Side-chain edits in an antibody Fv against an L7Ae-family protein

This site asks a binder to cover charged and nonpolar surface at once. Lysines and aspartates lie close to aromatic and aliphatic side chains on the helices, and any charge that the binder buries needs a partner to replace the water it loses. The target is a ribosomal protein L7Ae/L30e/S12e/Gadd45 domain-containing protein from Eubacteriales. All structures and effects described here come from a model's predictions, and real binding may differ.

Target sequence: MKNPKIDAYIGFAARSRNCLGGFTGVEGAIKSKKAKLVIGDVLLKENTREKLQRMCQMHGVPIIYLEEPGSAAGKHNNLCLAILDHGLAQAIRKAYEAQGVKHDGKDR

Starting Fv: VH: EVQLLESGGGLVQPGGSLRLSCAASGFTFSNYDMSWVRQAPGKGLEWVSAILPVKGMTYYADSVKGRFTISRDNSKNTLYLQMNSLRDEDTAVYYCAKDRDNSDSLVFDDWGQGTLVTVSS VL: DIQMTQSPSSLSASVGDRVTITCQASQDIRYYLNWYQQRPGKAPKLLIFEATNLHTGVPSRFSGSGSGTDFTFTISSLQPEDIATYYCQQADNMVVTFGQGTKLEIK

Predicted complex (target, then binder):
Amino acid sequence: MKNPKIDAYIGFAARSRNCLGGFTGVEGAIKSKKAKLVIGDVLLKENTREKLQRMCQMHGVPIIYLEEPGSAAGKHNNLCLAILDHGLAQAIRKAYEAQGVKHDGKDR
Amino acid sequence: EVQLLESGGGLVQPGGSLRLSCAASGFTFSNYDMSWVRQAPGKGLEWVSAILPVKGMTYYADSVKGRFTISRDNSKNTLYLQMNSLRDEDTAVYYCAKDRDNSDSLVFDDWGQGTLVTVSS
Amino acid sequence: DIQMTQSPSSLSASVGDRVTITCQASQDIRYYLNWYQQRPGKAPKLLIFEATNLHTGVPSRFSGSGSGTDFTFTISSLQPEDIATYYCQQADNMVVTFGQGTKLEIK
């Protein structure tokens, strides 16, 4: 679920060169330990989603899922992003977790 | 227990400059988005600027962009607004406002009492 | 910028009356709409956030509803201390805007 603050953080990450988009770029950022947070589109195909999740688990990188995260980054063709800055990653995760509490829904 | 106290208002001529301060207490200042909101005499509320705790991210209303600079000093629990190239239409009471933590968006849950800025020849 | 239009600009009502104020956005703002009260000579005070949520300590006679472009603020039974100007404020993005205000007076 999108919200104004998460979109602002992703947009800033993109403008400050702290955001990579696309599976190849995200994979590279995970393996080189530059990725501080991975964001997948809720529309990711099952096989790609599972591969991304395994890679994040293996390398200790947190992953979350949002609607159209690529559009917030100006990368609307990309279904996954890597956030490279620790502070921005923490801000996004905090806002994402607060959203989950508010909606009463469980997504895992 | 949240307290916000604005200062630095006064009388200034058009083209002049003024720096507003907002002293904050009763919450962990460094964790919160902060905003300035103004109100011209007899008029409604107008949001001016916001500063987020992350990376010094800032936002401005079009009416002040390029003339006003929002900043913060977390070691002093103080929010600032540097106002340059002041105009008659900048005459207002300026409020310091705290964003509500854990919200999706800007929600101002605590406000100061305001400080008056008068721009007049 | 997203423009917010409140109706009415002013109204008078009697103690105990049900009061309704509306706010219309120039575009879909989903549920990102807040309501504030400003008593004469005082700073604004948050009443309702995100269209329907009552802020801590706010009496239950205040409520909000709506989504998209049309929002409603209601005082179920007007009290003398509710004399104020009421503002809506959208926050669908980081450049937030206020409605022009609705001045509420007691007959």

Numbering is sequential along each chain, and binder residues carry the prefix VH or VL. In the starting model, VH D33 and VH D99 form salt bridges with target K5, while VH D104 and VL E50 pair with target K102. CDR-H2 lies against target Y9, F12, L88 and A91. Each design is made from and compared with the parent, the best sequence so far.

(1) The edit VL A91R replaces a CDR-L3 alanine that only grazes target P4. It is predicted to diminish binding sharply. The model finds no reliable pose, so the new contacts are unknown. A long, positive side chain probably fits poorly beside P4 and the neighbouring target K5.

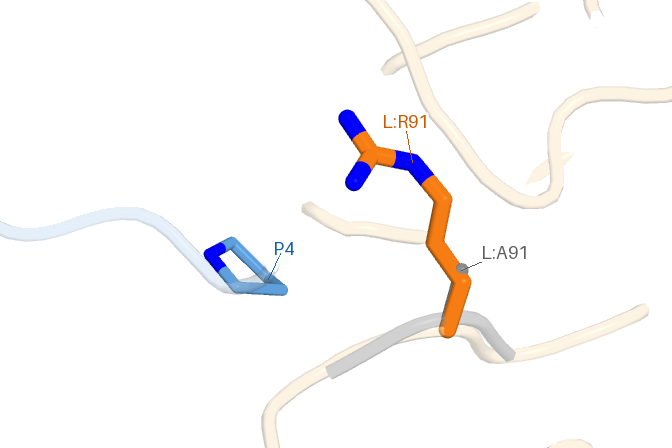
VL A91R, laid onto the parent's pose near target P4, with the old side chain in gray, the new one in orange and target residues in blue. The close-ups each come from a single predicted structure, whose polar contacts are dashed; the description keeps to bonds found in a majority of the models.

(2) This design combines VH L52K, VH D104P and VL Y32F. VH L52 rests on target Y9, and VL Y32 on target N3 and P4. VH D104 contacts target N3 and Q99, pairs with K102 and shares a backbone hydrogen bond with K5. The predicted effect is strongly negative, and the complex cannot be placed with confidence. Proline removes both the charge and the backbone NH, making it a plausible cause, though the three edits are not separated.

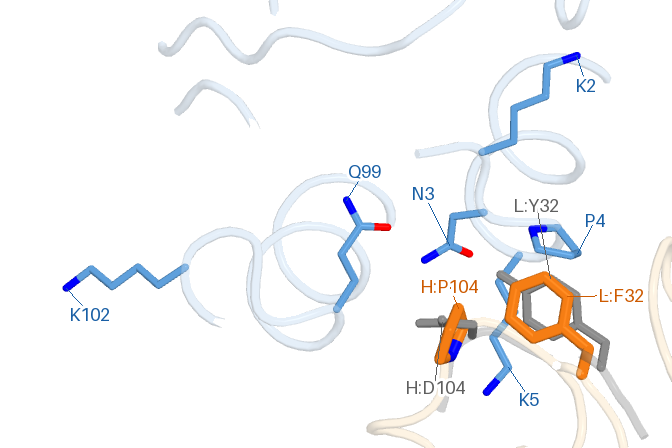
VH D104P and VL Y32F beside target N3, P4, K5 and K102.

(3) VH S105L changes a CDR-H3 serine that sits against target P4. The edit is expected to reduce affinity greatly. No dependable binding mode emerges, which suggests that there is too little room here for leucine.

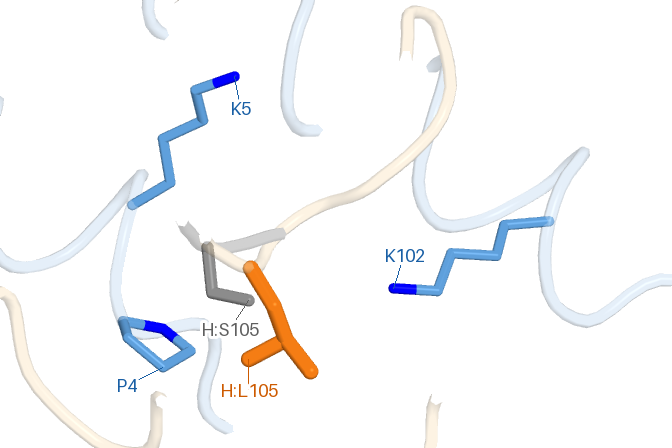
VH S105L with target P4, K5 and K102.

(4) In CDR-L1, VL Y31W replaces a tyrosine in marginal contact with target H103. The edit is predicted to be neutral, and the parent is kept. Tryptophan reaches target M1 and R108, while the salt bridge from VH D101 to target K94 disappears. Contacts with the two ends of the target chain may be worth little because termini are often mobile.

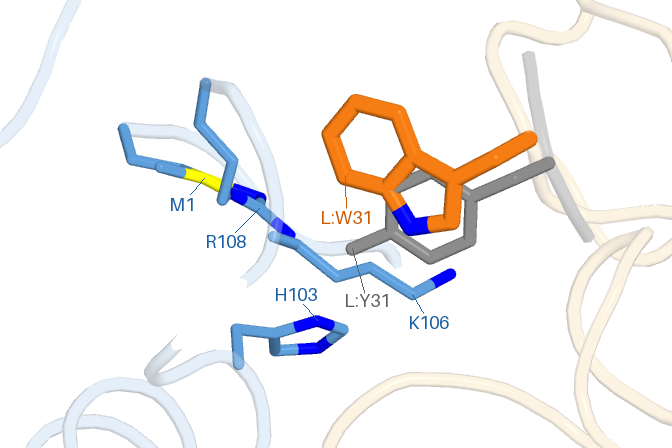
VL Y31W among target M1, H103, K106 and R108.

(5) VH N102Y, VH S105V and VL Y31H are made together. VH N102 brushes target A98, VH S105 lies against target P4, and VL Y31 just reaches target H103. The combination is predicted to be highly deleterious and yields no trustworthy pose. Crowding by valine would agree with design 3, but either other edit could contribute.

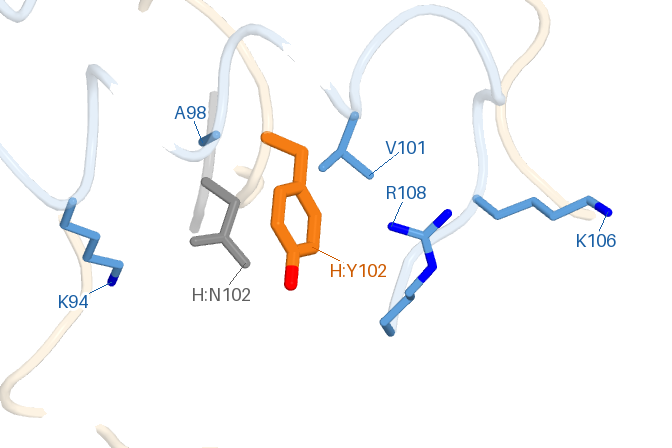
VH N102Y near target K94, A98 and V101.

(6) VL Y31N puts a small amide in place of the tyrosine that skims target H103. This is predicted to boost binding, and the design becomes the parent. Asparagine makes no lasting target contact, and the bridge from VH D101 to target K94 is again lost. The contacts do not explain the gain.

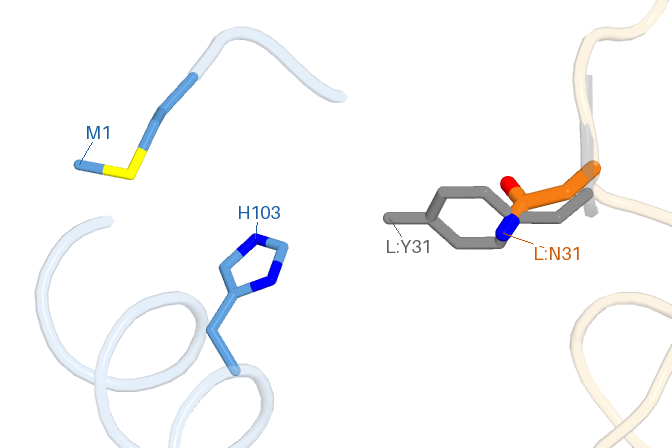
VL Y31N with target M1 and H103.

(7) The edits are VH D104E, VH S105G and VL T56F. In the parent, VH D104 engages target N3, K5 and K102, VH S105 meets target P4, and VL T56 has no stable contact. Together they are expected to enhance affinity, and all three are carried forward. Glutamate keeps the K102 salt bridge, the K5 backbone bond and the packing against N3, but drops the hydrogen bond to N3. Glycine touches target P4 and K5 only lightly. VL F56 lies against target D104 and K106, with a backbone hydrogen bond to the former, and VH D101 regains target K94 and meets D107. A retained charge, more room near P4 and added contact may each help, but none can be credited alone.

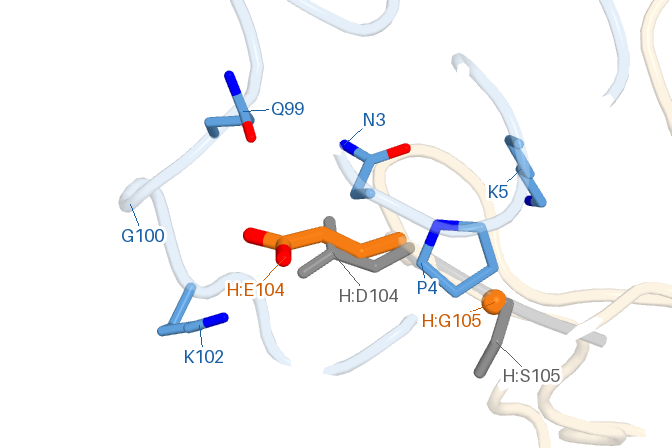
VH D104E and VH S105G with target N3, P4, K5 and K102.

(8) This design carries VH R100H, VL H55Q and VL N93L. VH R100 hydrogen-bonds to the backbone of target H103, both it and VL H55 contact target G105, and VL N93 is at the edge of target P4. The predicted effect is negative. VH H100 merely grazes target K5, and neither new VL residue holds a contact. A weaker grip on the target's C-terminal loop is a likely reason, although the share of each edit is unknown.

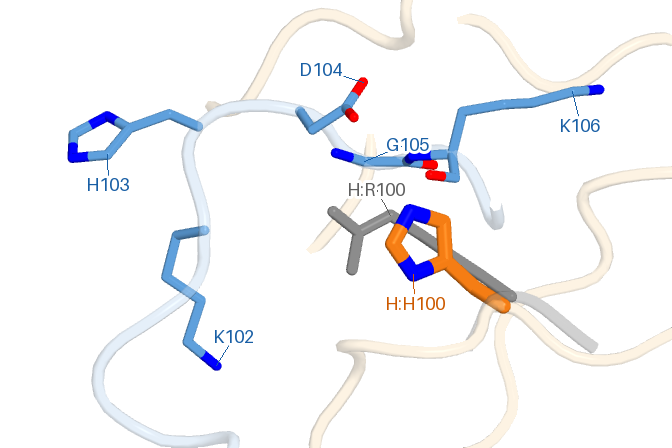
VH R100H beside target K102, H103, D104 and G105.

(9) VH E104L removes the glutamate that pairs with target K102, rests on N3 and bonds to the K5 backbone. The edit is predicted to diminish binding. Leucine gives up all three for a contact with target Q99. VL Y32 gains a hydrogen bond to the target K2 backbone, but VH D101 and VH N102 lose their hold on target K94, D107 and A98. The acid probably both balances K102 and helps seat CDR-H3.

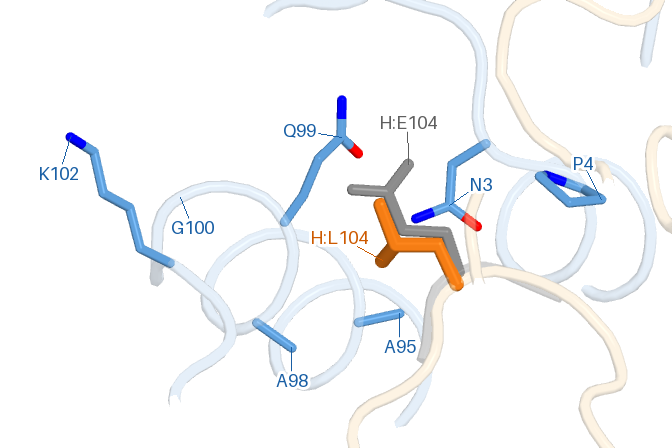
VH E104L with target N3, Q99 and K102.

(10) VH P53V alters a CDR-H2 proline with no persistent target contact. The edit is predicted to be beneficial and gives the new parent. Valine also stays clear of the target. VL Y32 gains contact with target N3, while VH L52, VH V54 and VH M57 loosen from target Y9, L88 and A8, respectively. These shifts do not account for the gain, which may come from freeing the loop backbone of the proline ring.

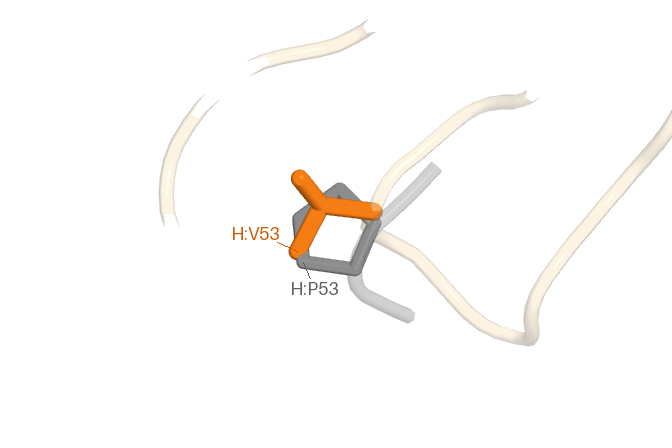
VH P53V, with no target residue near enough to be drawn.

(11) VH L52I, VH R100P and VL Y32D are combined. VH L52 now only skims target Y9, VH R100 bonds to the target H103 backbone, and VL Y32 covers target N3 and P4. The design is expected to reduce affinity severely. Isoleucine behaves much like leucine, but proline loses the hydrogen bond and aspartate scarcely reaches P4. VL M94 also leaves P4, while VL R30 settles against target K2. The damage may come from loosening both ends of the target chain at once.

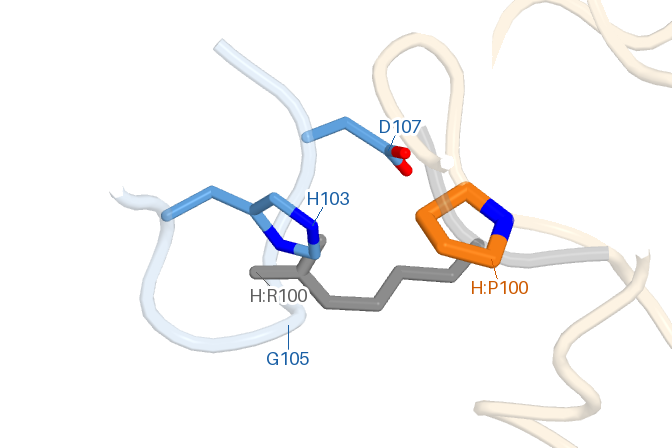
VH R100P near target H103, G105 and D107.

(12) In CDR-H1, VH D33M replaces one of the two aspartates paired with target K5. The predicted effect is negative. Methionine lies against target K5 and Y9, and a few contacts form elsewhere, but VH K55 loses target F12 and D85, and VH V54 trades target A91 for L88. Nonpolar packing apparently cannot replace charge pairing at this lysine.

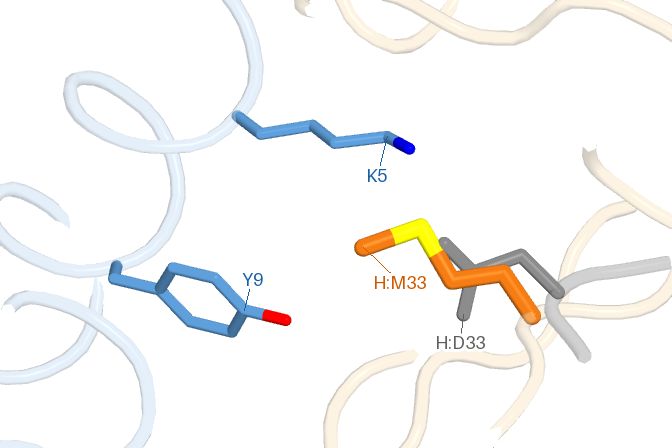
VH D33M with target K5 and Y9.

(13) VH V54P changes the valine resting on target Y9 and A91. It is predicted to be deleterious. Proline keeps both contacts and VH M57 regains target A8, so the contacts offer no explanation. Proline may restrict CDR-H2 unfavourably, as suggested for its neighbour in design 10.

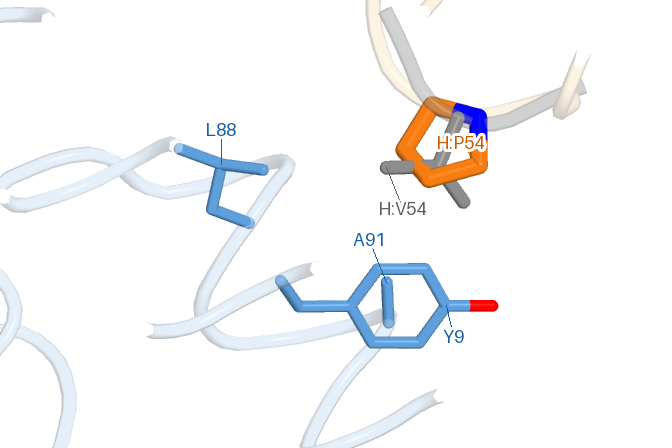
VH V54P with target Y9, L88 and A91.

(14) The edits are VH K55G, VH E104T and VL F56T. VH K55 lies across target F12 and L88 and pairs with D85, VH E104 engages target N3, K5 and K102, and VL F56 rests on target D104. The set is predicted to diminish binding greatly. Both salt bridges vanish, the new VH residues make only glancing contacts, and VL T56 holds none. VH S103 also loses its hydrogen bond to target K5. Losing the acid probably contributes, given design 9, and removing the lysine may add to the cost.

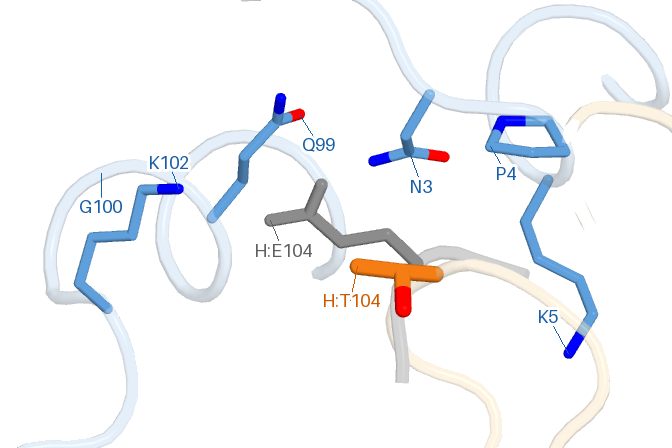
VH E104T with target N3, P4, K5 and K102.

(15) In CDR-L2, VL E50G removes the other acid paired with target K102. The edit is expected to reduce affinity. Glycine has no lasting contact, and CDR-H3 rearranges: VH N102 leaves target A98 for backbone hydrogen bonds with K5 and Y9, VH S103 releases target K5, and VH E104 slips off target N3. With design 9, this suggests that K102 is best met by both acids.

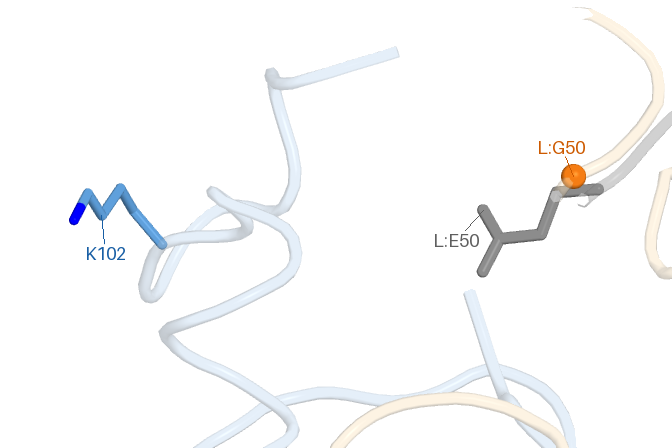
VL E50G beside target K102.

(16) VL F56L replaces the ring resting on target D104. The edit is predicted to be neutral and is not adopted. Leucine makes the same contact, so an aromatic side chain seems unnecessary here.

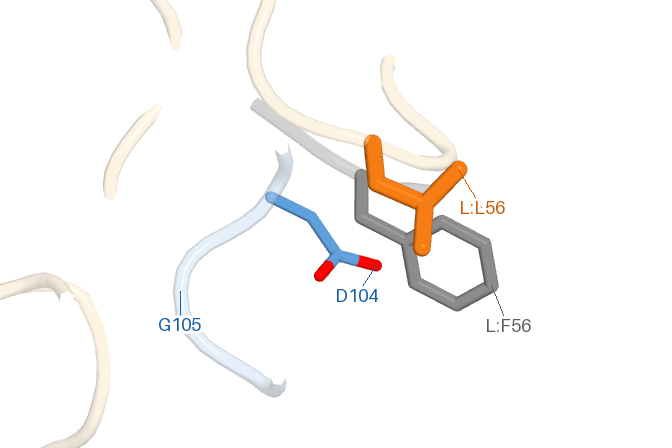
VL F56L with target D104 and G105.

(17) This design combines VH Y59H, VH D101A and VL F56S. VH Y59 brushes target A8 and R15, VH D101 now only grazes target D107, and VL F56 contacts target D104. The predicted effect is negligible, and the parent stands. Histidine and serine hold no contact, alanine just reaches target K106, and VH N102 leaves target A98. Unless opposing effects cancel, these peripheral side chains contribute little.

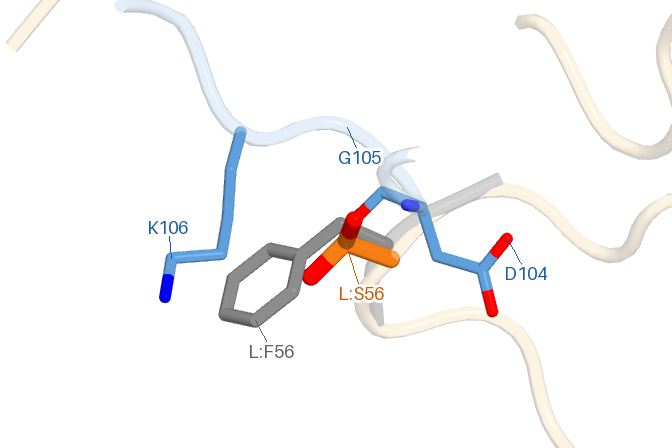
VL F56S near target D104, G105 and K106.

The best design overall is design 10, which carries VH P53V, VH D104E, VH S105G, VL Y31N and VL T56F. Its interface is modelled with confidence, and it is predicted to bind far better than the starting Fv.

Final Fv: VH: EVQLLESGGGLVQPGGSLRLSCAASGFTFSNYDMSWVRQAPGKGLEWVSAILVVKGMTYYADSVKGRFTISRDNSKNTLYLQMNSLRDEDTAVYYCAKDRDNSEGLVFDDWGQGTLVTVSS VL: DIQMTQSPSSLSASVGDRVTITCQASQDIRNYLNWYQQRPGKAPKLLIFEATNLHFGVPSRFSGSGSGTDFTFTISSLQPEDIATYYCQQADNMVVTFGQGTKLEIK

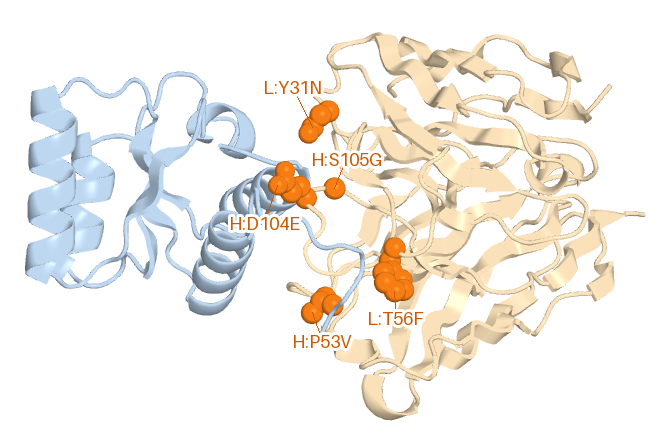
The final complex, with the target in pale blue, the binder in pale orange and side chains that differ from the start as orange spheres.

The predictions favor a binder that meets two target lysines with paired acids: VH D33 and VH D99 for K5, and VH E104 and VL E50 for K102. Near target P4, they favor small residues at VH 105 and VL 91, with VL Y32 and VL M94 supplying the packing. VH V54, VH M57 and VH K55 cover the nonpolar patch of target Y9, F12, L88 and A91, with the lysine also pairing with D85, and VH R100 holds the target H103 backbone. Support for VL Y32, VH K55 and VH R100 comes only from combined edits, and VH D99, VH M57 and VL M94 are untested.

Away from direct contact, the predictions prefer valine to proline at VH 53 and asparagine to tyrosine at VL 31, while VL 56 appears tolerant. They argue against uncharged replacements for the lysine-facing acids, bulk at VH 105, arginine at VL 91 and proline at VH 54.